# Design review of a minibinder against the Giardia RabJ-like protein

The target was the RabJ-like protein from Giardia.

Target sequence: MPPPPISNKPLVVRLKVTTAGMSQVGKSCLIKYYCEGRFVKKYLPTIGVDYGVRALDLEGCTVRINFFDLSGLDEYQDIRKEFYSDTQGLLLIFDMSNRDSFTALEKYYGEFIKSSTGAGAGAGSVSIYVIGTKADLPAAVSVDEATTYASRLKGVFFKVSSCTGDGVAPALNTIFKQLFSKAKA

Starting binder sequence: MSEEDKLIEKQISELFKLVEEVLKNPSNKKDLYEIIVDKLSSKDYPDDIKFFIEFLKKVIKKL

The predicted pose of the binder on its target:
Amino acid sequence: MPPPPISNKPLVVRLKVTTAGMSQVGKSCLIKYYCEGRFVKKYLPTIGVDYGVRALDLEGCTVRINFFDLSGLDEYQDIRKEFYSDTQGLLLIFDMSNRDSFTALEKYYGEFIKSSTGAGAGAGSVSIYVIGTKADLPAAVSVDEATTYASRLKGVFFKVSSCTGDGVAPALNTIFKQLFSKAKA
Amino acid sequence: MSEEDKLIEKQISELFKLVEEVLKNPSNKKDLYEIIVDKLSSKDYPDDIKFFIEFLKKVIKKL
């Protein structure tokens, strides 16, 4: 009796993408614009997490992006710490028109690093992205500042318009292609 | 929207409704984790949702 055939299903690559940042910076709108028409993102308000899945076809593979969109409210700080592990891409999101949201990024980055270092996870394996939203509004944060901050984290800066969604798809597509390429290496 | 996408959406919605119901009425913190795990184990979720559930279990255990 011949052995059963080896599976010929396309390879599936699953990537965890975690978003963090101050409330009301357009975090949920950013993910909503990207996911619109493909997946429904669902929010679990008791623990302050928004979860969604988006599939992409990249280089003959199915890439499934698992979004973990974490509430920035202080009351969820201990809960956020439980969601940081196994993250391939960390999106630190701020509002270009709101300087406080930019300065707050260090708090969320610090939470992530403490949780990753404490677990012994490979912190060097995570890719960091700083995303400035509401780029259509008068800026309170310069592109140079944001780029410098992202570079200090060994990450990359993108700016997007949260109102129209302009730049969202190009930025996230670039991010996911980079994450996929790293996962293959 | 594909049939797979519709199924995943429905399963995420069902999961979140179940968790919200349990979390809204905690009777005993020692039992909360076991109640959630028991209810989740009776259902065959897709791998993406199973992945999320593992993080959810960690959070619920802390509560």

All structures and all effects of sequence changes were computational predictions, not measurements.

1. S13Y was predicted to bind much more weakly than the starting design. Ser13, in the binder's first helix, had made a hydrogen bond to target Lys42. Tyrosine also carries a hydroxyl, but at the end of a large ring, which probably could not fit where serine had. The variant could not be placed reliably on the target, so this explanation rested on the old contact alone.

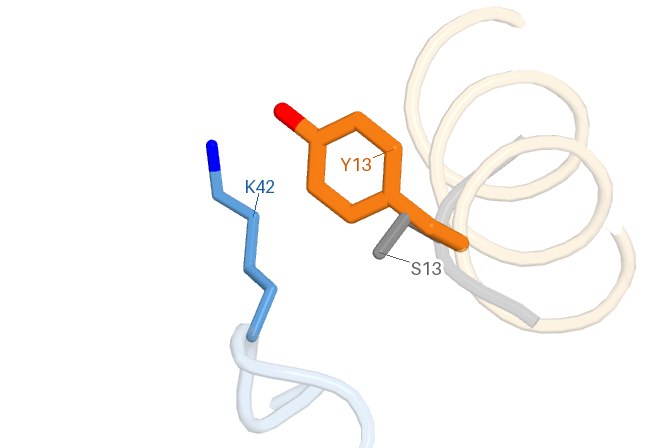
S13Y beside target Lys42, with the old side chain in gray, the new one in orange and the target in blue. In every panel, a dashed line is a polar contact in that particular model; the text follows the consensus of the predictions, so the two can differ.

2. D5E/F55M was predicted to bind worse than the starting design. Binder Asp5, in helix 1, had rested against target Phe39, while binder Phe55, in helix 3, had sat among target Lys16, Phe68, Phe83 and Ser85. No dependable model of the new complex emerged. Replacing a flat ring with a flexible chain beside the target's aromatic residues was a plausible cost, but neither substitution was tested alone.

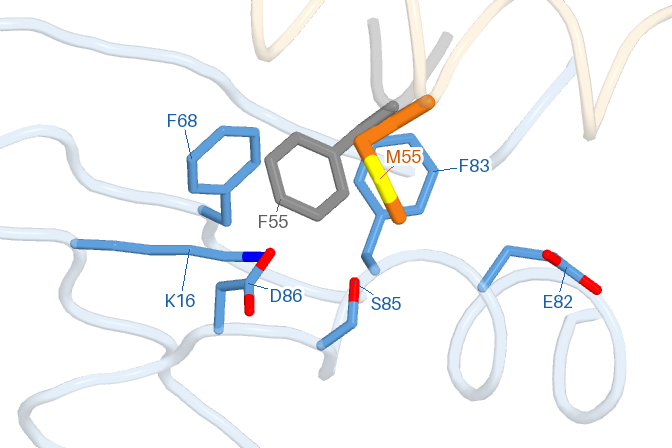
F55M with target Lys16, Phe68, Glu82, Phe83, Ser85 and Asp86.

3. With E9K/I12Y, the modelled interaction got weaker. In helix 1 of the starting design, Glu9 had touched target Val40, and Ile12 had lain against target Lys42 and Tyr51. The variant's position on the target was uncertain. A positive charge near the target's lysines or the extra bulk of tyrosine could each have been responsible.

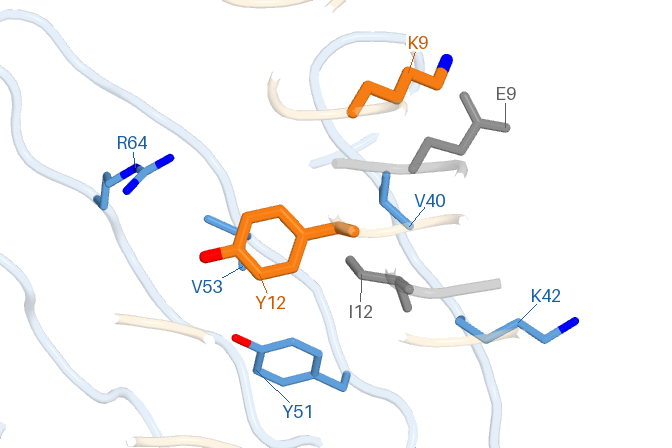
E9K/I12Y with target Val40, Lys42, Tyr51, Val53 and Arg64.

4. I12L was predicted to bind more tightly and became the current lead. Binder Leu12 met the same target residues as isoleucine, Lys42 and Tyr51. Elsewhere, binder Phe52 gained a contact with target Phe83, while binder Asp48 stopped packing against target Arg14 and Asn66. Leucine keeps the size and hydrophobicity of isoleucine but branches farther from the backbone and suits a helix better, which may have let the binder settle more favorably.

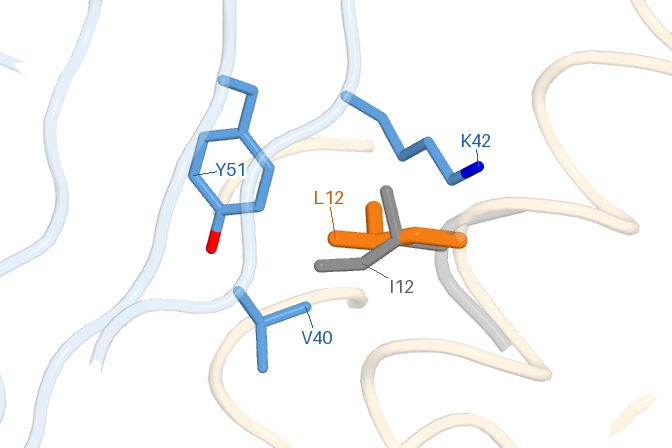
I12L with target Val40, Lys42 and Tyr51.

5. E20N/K50L was predicted to bind far worse than the current lead. Binder Glu20, in helix 1, had lain against target Leu44 and Pro45, whereas Asn20 formed a hydrogen bond to the backbone of target Val49. Binder position 50, in helix 3, had no consistent target contact as either lysine or leucine. The loss could have come from the rearrangement at position 20 or from an indirect effect of Leu50, and the contacts did not settle which.

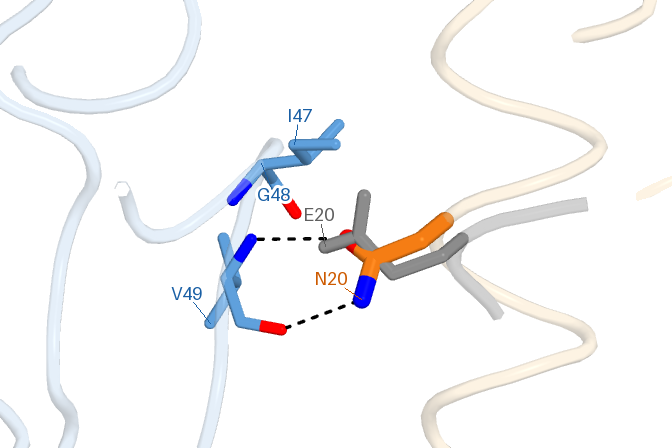
E20N with target Ile47, Gly48 and Val49, the old binder overlaid on the new pose.

6. V59Y made the modelled interaction weaker. Binder Val59, in helix 3, had nestled among target Ile47, Ile79, Glu82 and Phe83, and tyrosine kept only the isoleucine contacts. The binder also shifted: its Met1 reached target Arg38, and its Glu4 and Asp5 formed salt bridges with target Arg14 and Arg64, respectively. Meanwhile binder Leu12, Ser13 and Phe16 all lost hold of target Lys42. In this background, making room for the larger ring apparently cost more than the new contacts returned.

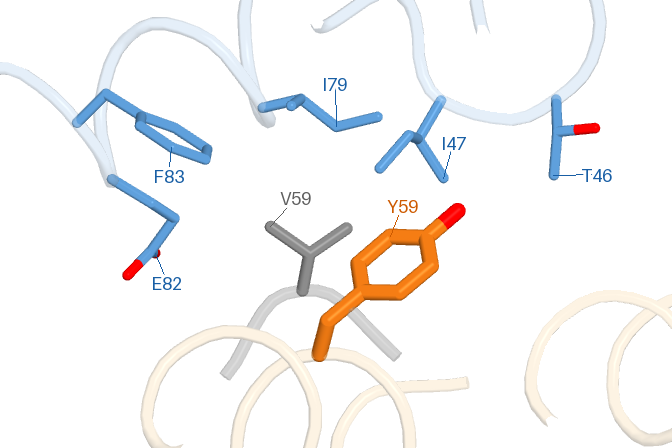
V59Y with target Thr46, Ile47, Ile79, Glu82 and Phe83.

7. E20R/F55S was predicted to bind much more weakly. Binder Arg20 exchanged glutamate's packing against target Leu44 and Pro45 for a hydrogen bond to the backbone of target Tyr43. Binder Ser55 still touched target Phe68 and Phe83 but no longer reached Lys16. New salt bridges, from binder Asp5 to target Arg64 and binder Asp47 to target Arg14, did not compensate. A small polar serine probably covered the aromatic patch poorly, although Arg20 may also have contributed.

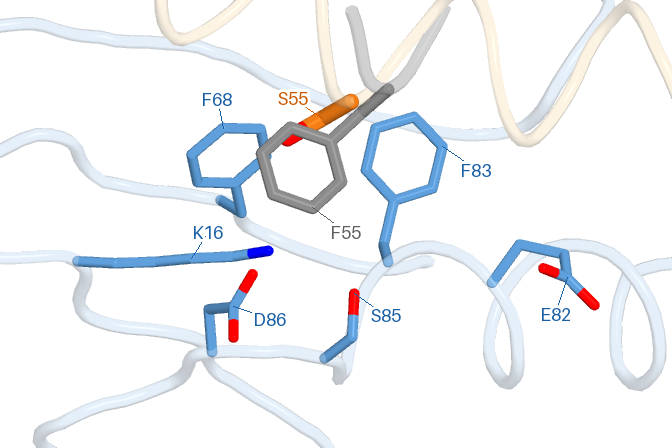
F55S with target Lys16, Phe68, Glu82, Phe83, Ser85 and Asp86.

8. D5M/D47Y left predicted binding about the same and was not kept. Binder Asp5 had touched target Val40 in the current lead, whereas Met5 lay against target Val53, Ala55 and Arg64. In helix 3, binder Asp47 had only grazed target Arg14, while Tyr47 packed against target Pro4 and Arg14 and hydrogen-bonded to the backbone of Pro2. Target Arg64 gained packing from binder Glu4 but lost it from binder Asp48. The added contacts brought no net benefit.

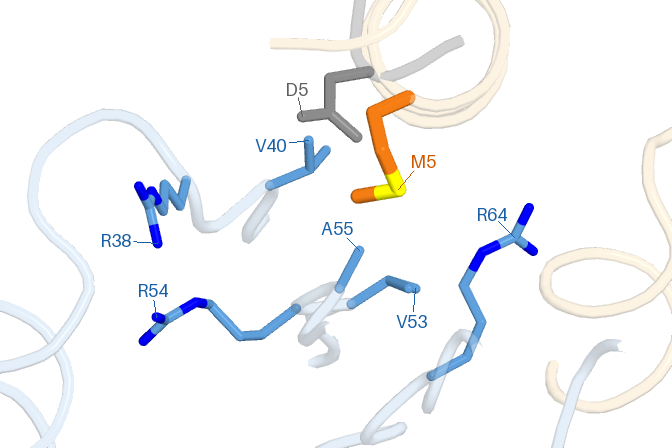
D5M with target Arg38, Val40, Val53, Arg54, Ala55 and Arg64.

9. K43N/P46H was predicted to bind better, and both substitutions joined I12L in the current lead. Both positions lay in the binder loop before helix 3, and neither had been in steady contact with the target. Asn43 stayed that way, but His46 leaned against target Arg64, and binder Ile8 gained a contact with target Val53. A histidine ring can lie flat against arginine, which may have helped, though a change in loop shape from either substitution was also possible.

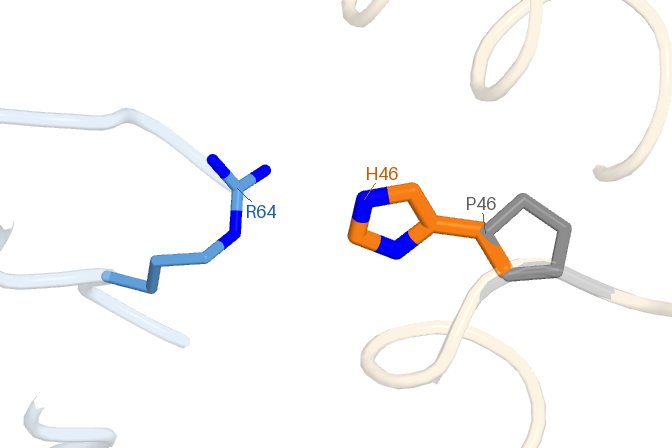
P46H with target Arg64.

10. With V59A/K62N, the modelled interaction was essentially unchanged, and the current lead stood. Binder Ala59 kept valine's contact with target Phe83 but lost Ile47, Ile79 and Glu82. Near the end of helix 3, the salt bridge from binder Lys62 to target Glu82 gave way to a hydrogen bond from Asn62. This end of the helix seemed to tolerate smaller side chains and the loss of a charge.

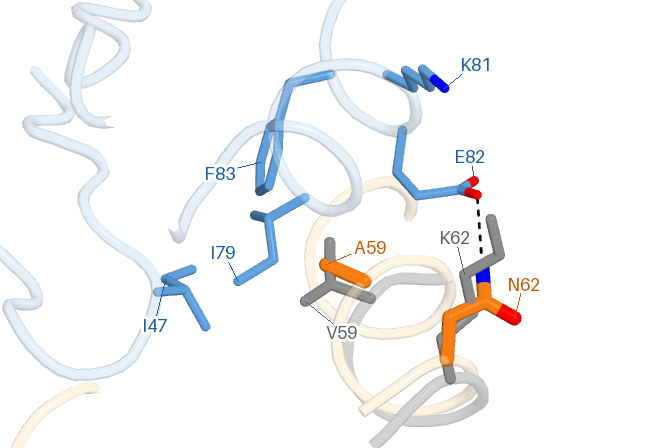
V59A/K62N with target Ile47, Ile79, Lys81, Glu82 and Phe83.

11. D47E/F55L was predicted to bind far worse. The longer binder Glu47 packed against target Arg14, which aspartate had scarcely reached, and binder Leu55 kept phenylalanine's contacts with target Lys16, Phe68 and Phe83. However, binder Ile8 lost target Val53, and binder Val59 lost target Ile47. These changes did not fully explain so large a drop. Leucine may have touched the same residues without matching the fit of a ring, but its effect was not separated from that of Glu47.

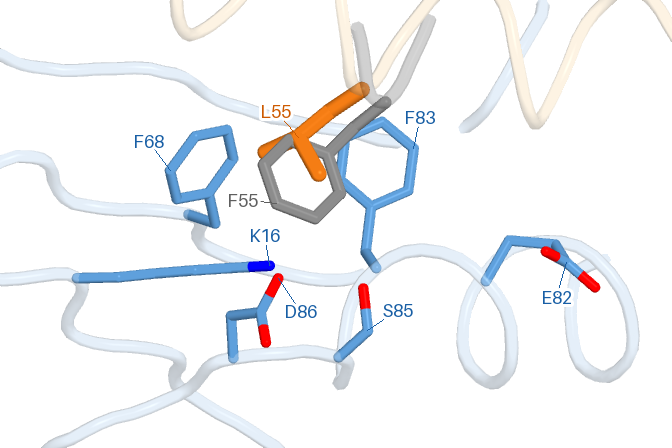
F55L with target Lys16, Phe68, Glu82, Phe83, Ser85 and Asp86.

12. E4D was predicted to bind about as well as the current lead and was not carried forward. Binder Glu4, early in helix 1, had formed a salt bridge with target Arg64, and the shorter aspartate only brushed that residue. The bridge therefore appeared to contribute little, as is common for charge pairs exposed to water.

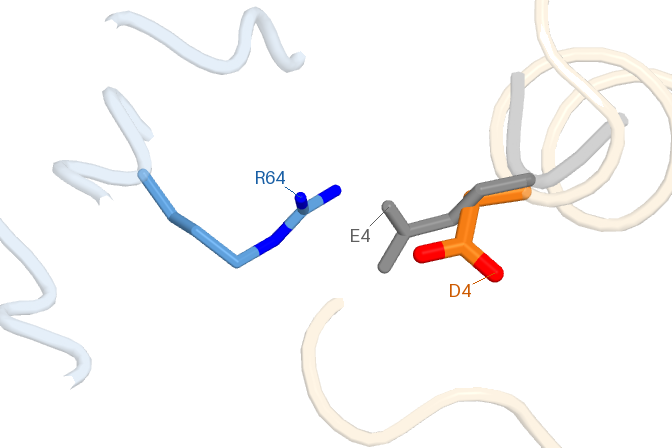
E4D with target Arg64.

13. F52L made no appreciable difference to the modelled interaction, and phenylalanine was retained. Binder Phe52, in helix 3, had contacted target Tyr51, Phe68 and Phe83. Leucine held on to Tyr51 and Phe68 but not Phe83, and binder Val59 lost target Ile47. A sizeable hydrophobic side chain seemed sufficient here, even without a ring.

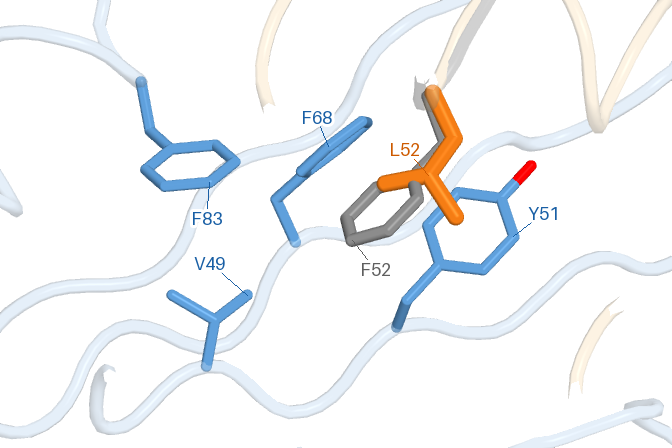
F52L with target Val49, Tyr51, Phe68 and Phe83.

14. E20N/V59Y was predicted to bind more tightly, and both substitutions entered the current lead. Binder Asn20 rested on target Thr46, where glutamate had met Leu44 and Pro45. Binder Tyr59 kept target Ile47, Ile79 and Glu82 but gave up Phe83, and binder Phe52 gained target Val49. Both substitutions had appeared in poorer variants, E20N alongside K50L and V59Y alone. This time the contacts with target Lys42 survived. Asn20, the altered binder loop or both may have let the tyrosine fit without displacing helix 1.

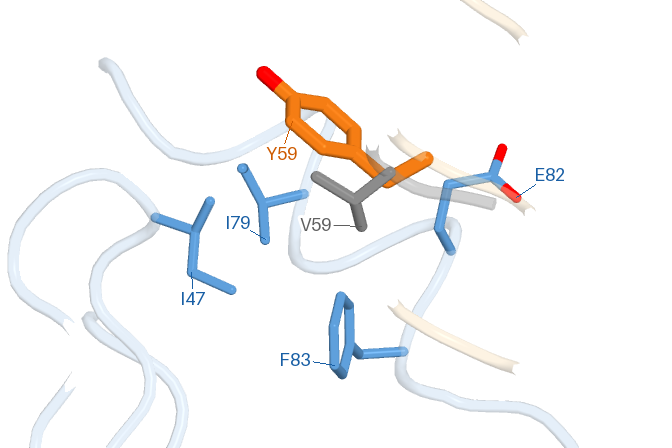
V59Y with target Ile47, Ile79, Glu82 and Phe83.

15. With L12E/F55M, the modelled interaction got much weaker. Binder Leu12 had packed against target Lys42 and Tyr51, and binder Phe55 against target Lys16, Phe68, Phe83 and Ser85. The variant gave no trustworthy arrangement to inspect. It put a charge at a hydrophobic contact in helix 1 and removed a ring from helix 3, so either change, or both, could have loosened the fit.

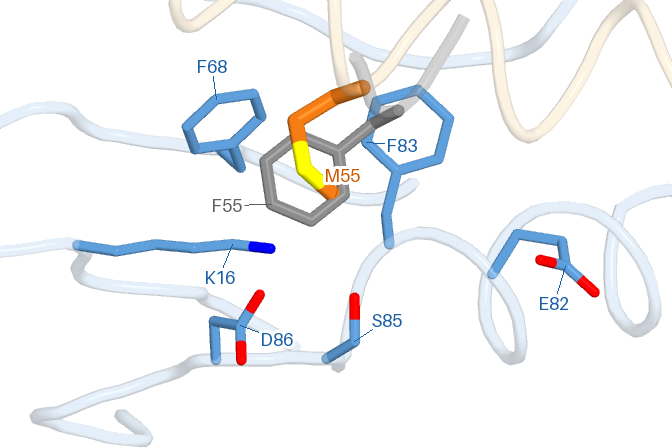
F55M with target Lys16, Phe68, Glu82, Phe83, Ser85 and Asp86.

The best design overall was variant 14, which carried I12L/E20N/K43N/P46H/V59Y. It was predicted to bind far better than the starting design, and its interface was modelled with confidence.

Final binder sequence: MSEEDKLIEKQLSELFKLVNEVLKNPSNKKDLYEIIVDKLSSNDYHDDIKFFIEFLKKYIKKL

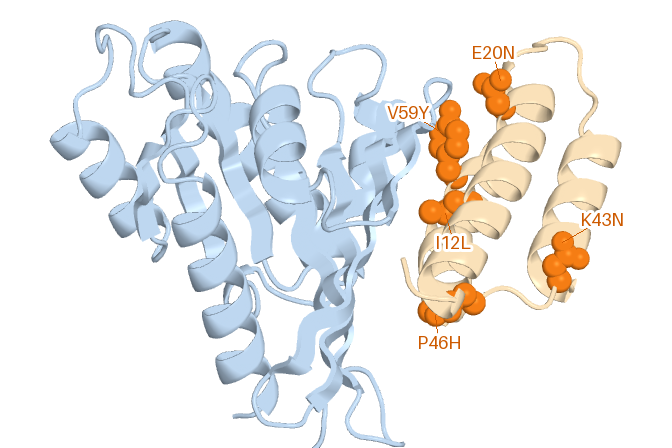
The whole final complex, with the target in pale blue, the binder in pale orange and the side chains that differ from the start as orange spheres.

The predictions favored a binder that met this target with two helices. On helix 1, Leu12, Ser13 and Phe16 gathered around target Lys42, with Leu12 also reaching Tyr51. Binder Phe16 and Val19 covered target Leu44, and binder Ile8 spanned target Val40 and Val53. On helix 3, Phe51, Phe52 and Phe55 surrounded target Phe68, with Phe52 and Phe55 extending to Phe83. Binder Asp48 paired with target Arg14 and Arg64. Binder positions 8, 16, 19, 48 and 51 were never varied, so the case for an acid at 48 and hydrophobic side chains at the others came from contacts alone.

Among the binder positions tested, the predictions favored leucine at 12, the small serine at 13 and phenylalanine at 55, while 52 accepted either phenylalanine or leucine. Asn43 and His46 helped as a pair, although the histidine's contact with target Arg64 was not evident in the final complex. Asn20 and Tyr59 were favored only together and with that loop in place. The salt bridges from binder positions 4 and 62 appeared dispensable. The predictions argued against a bulky ring at 13 and against shifts that pulled helix 1 off target Lys42. With less certainty, since other substitutions always came along, they also argued against tyrosine or glutamate at 12 and against replacing Phe55, which was accompanied by weaker predicted binding every time.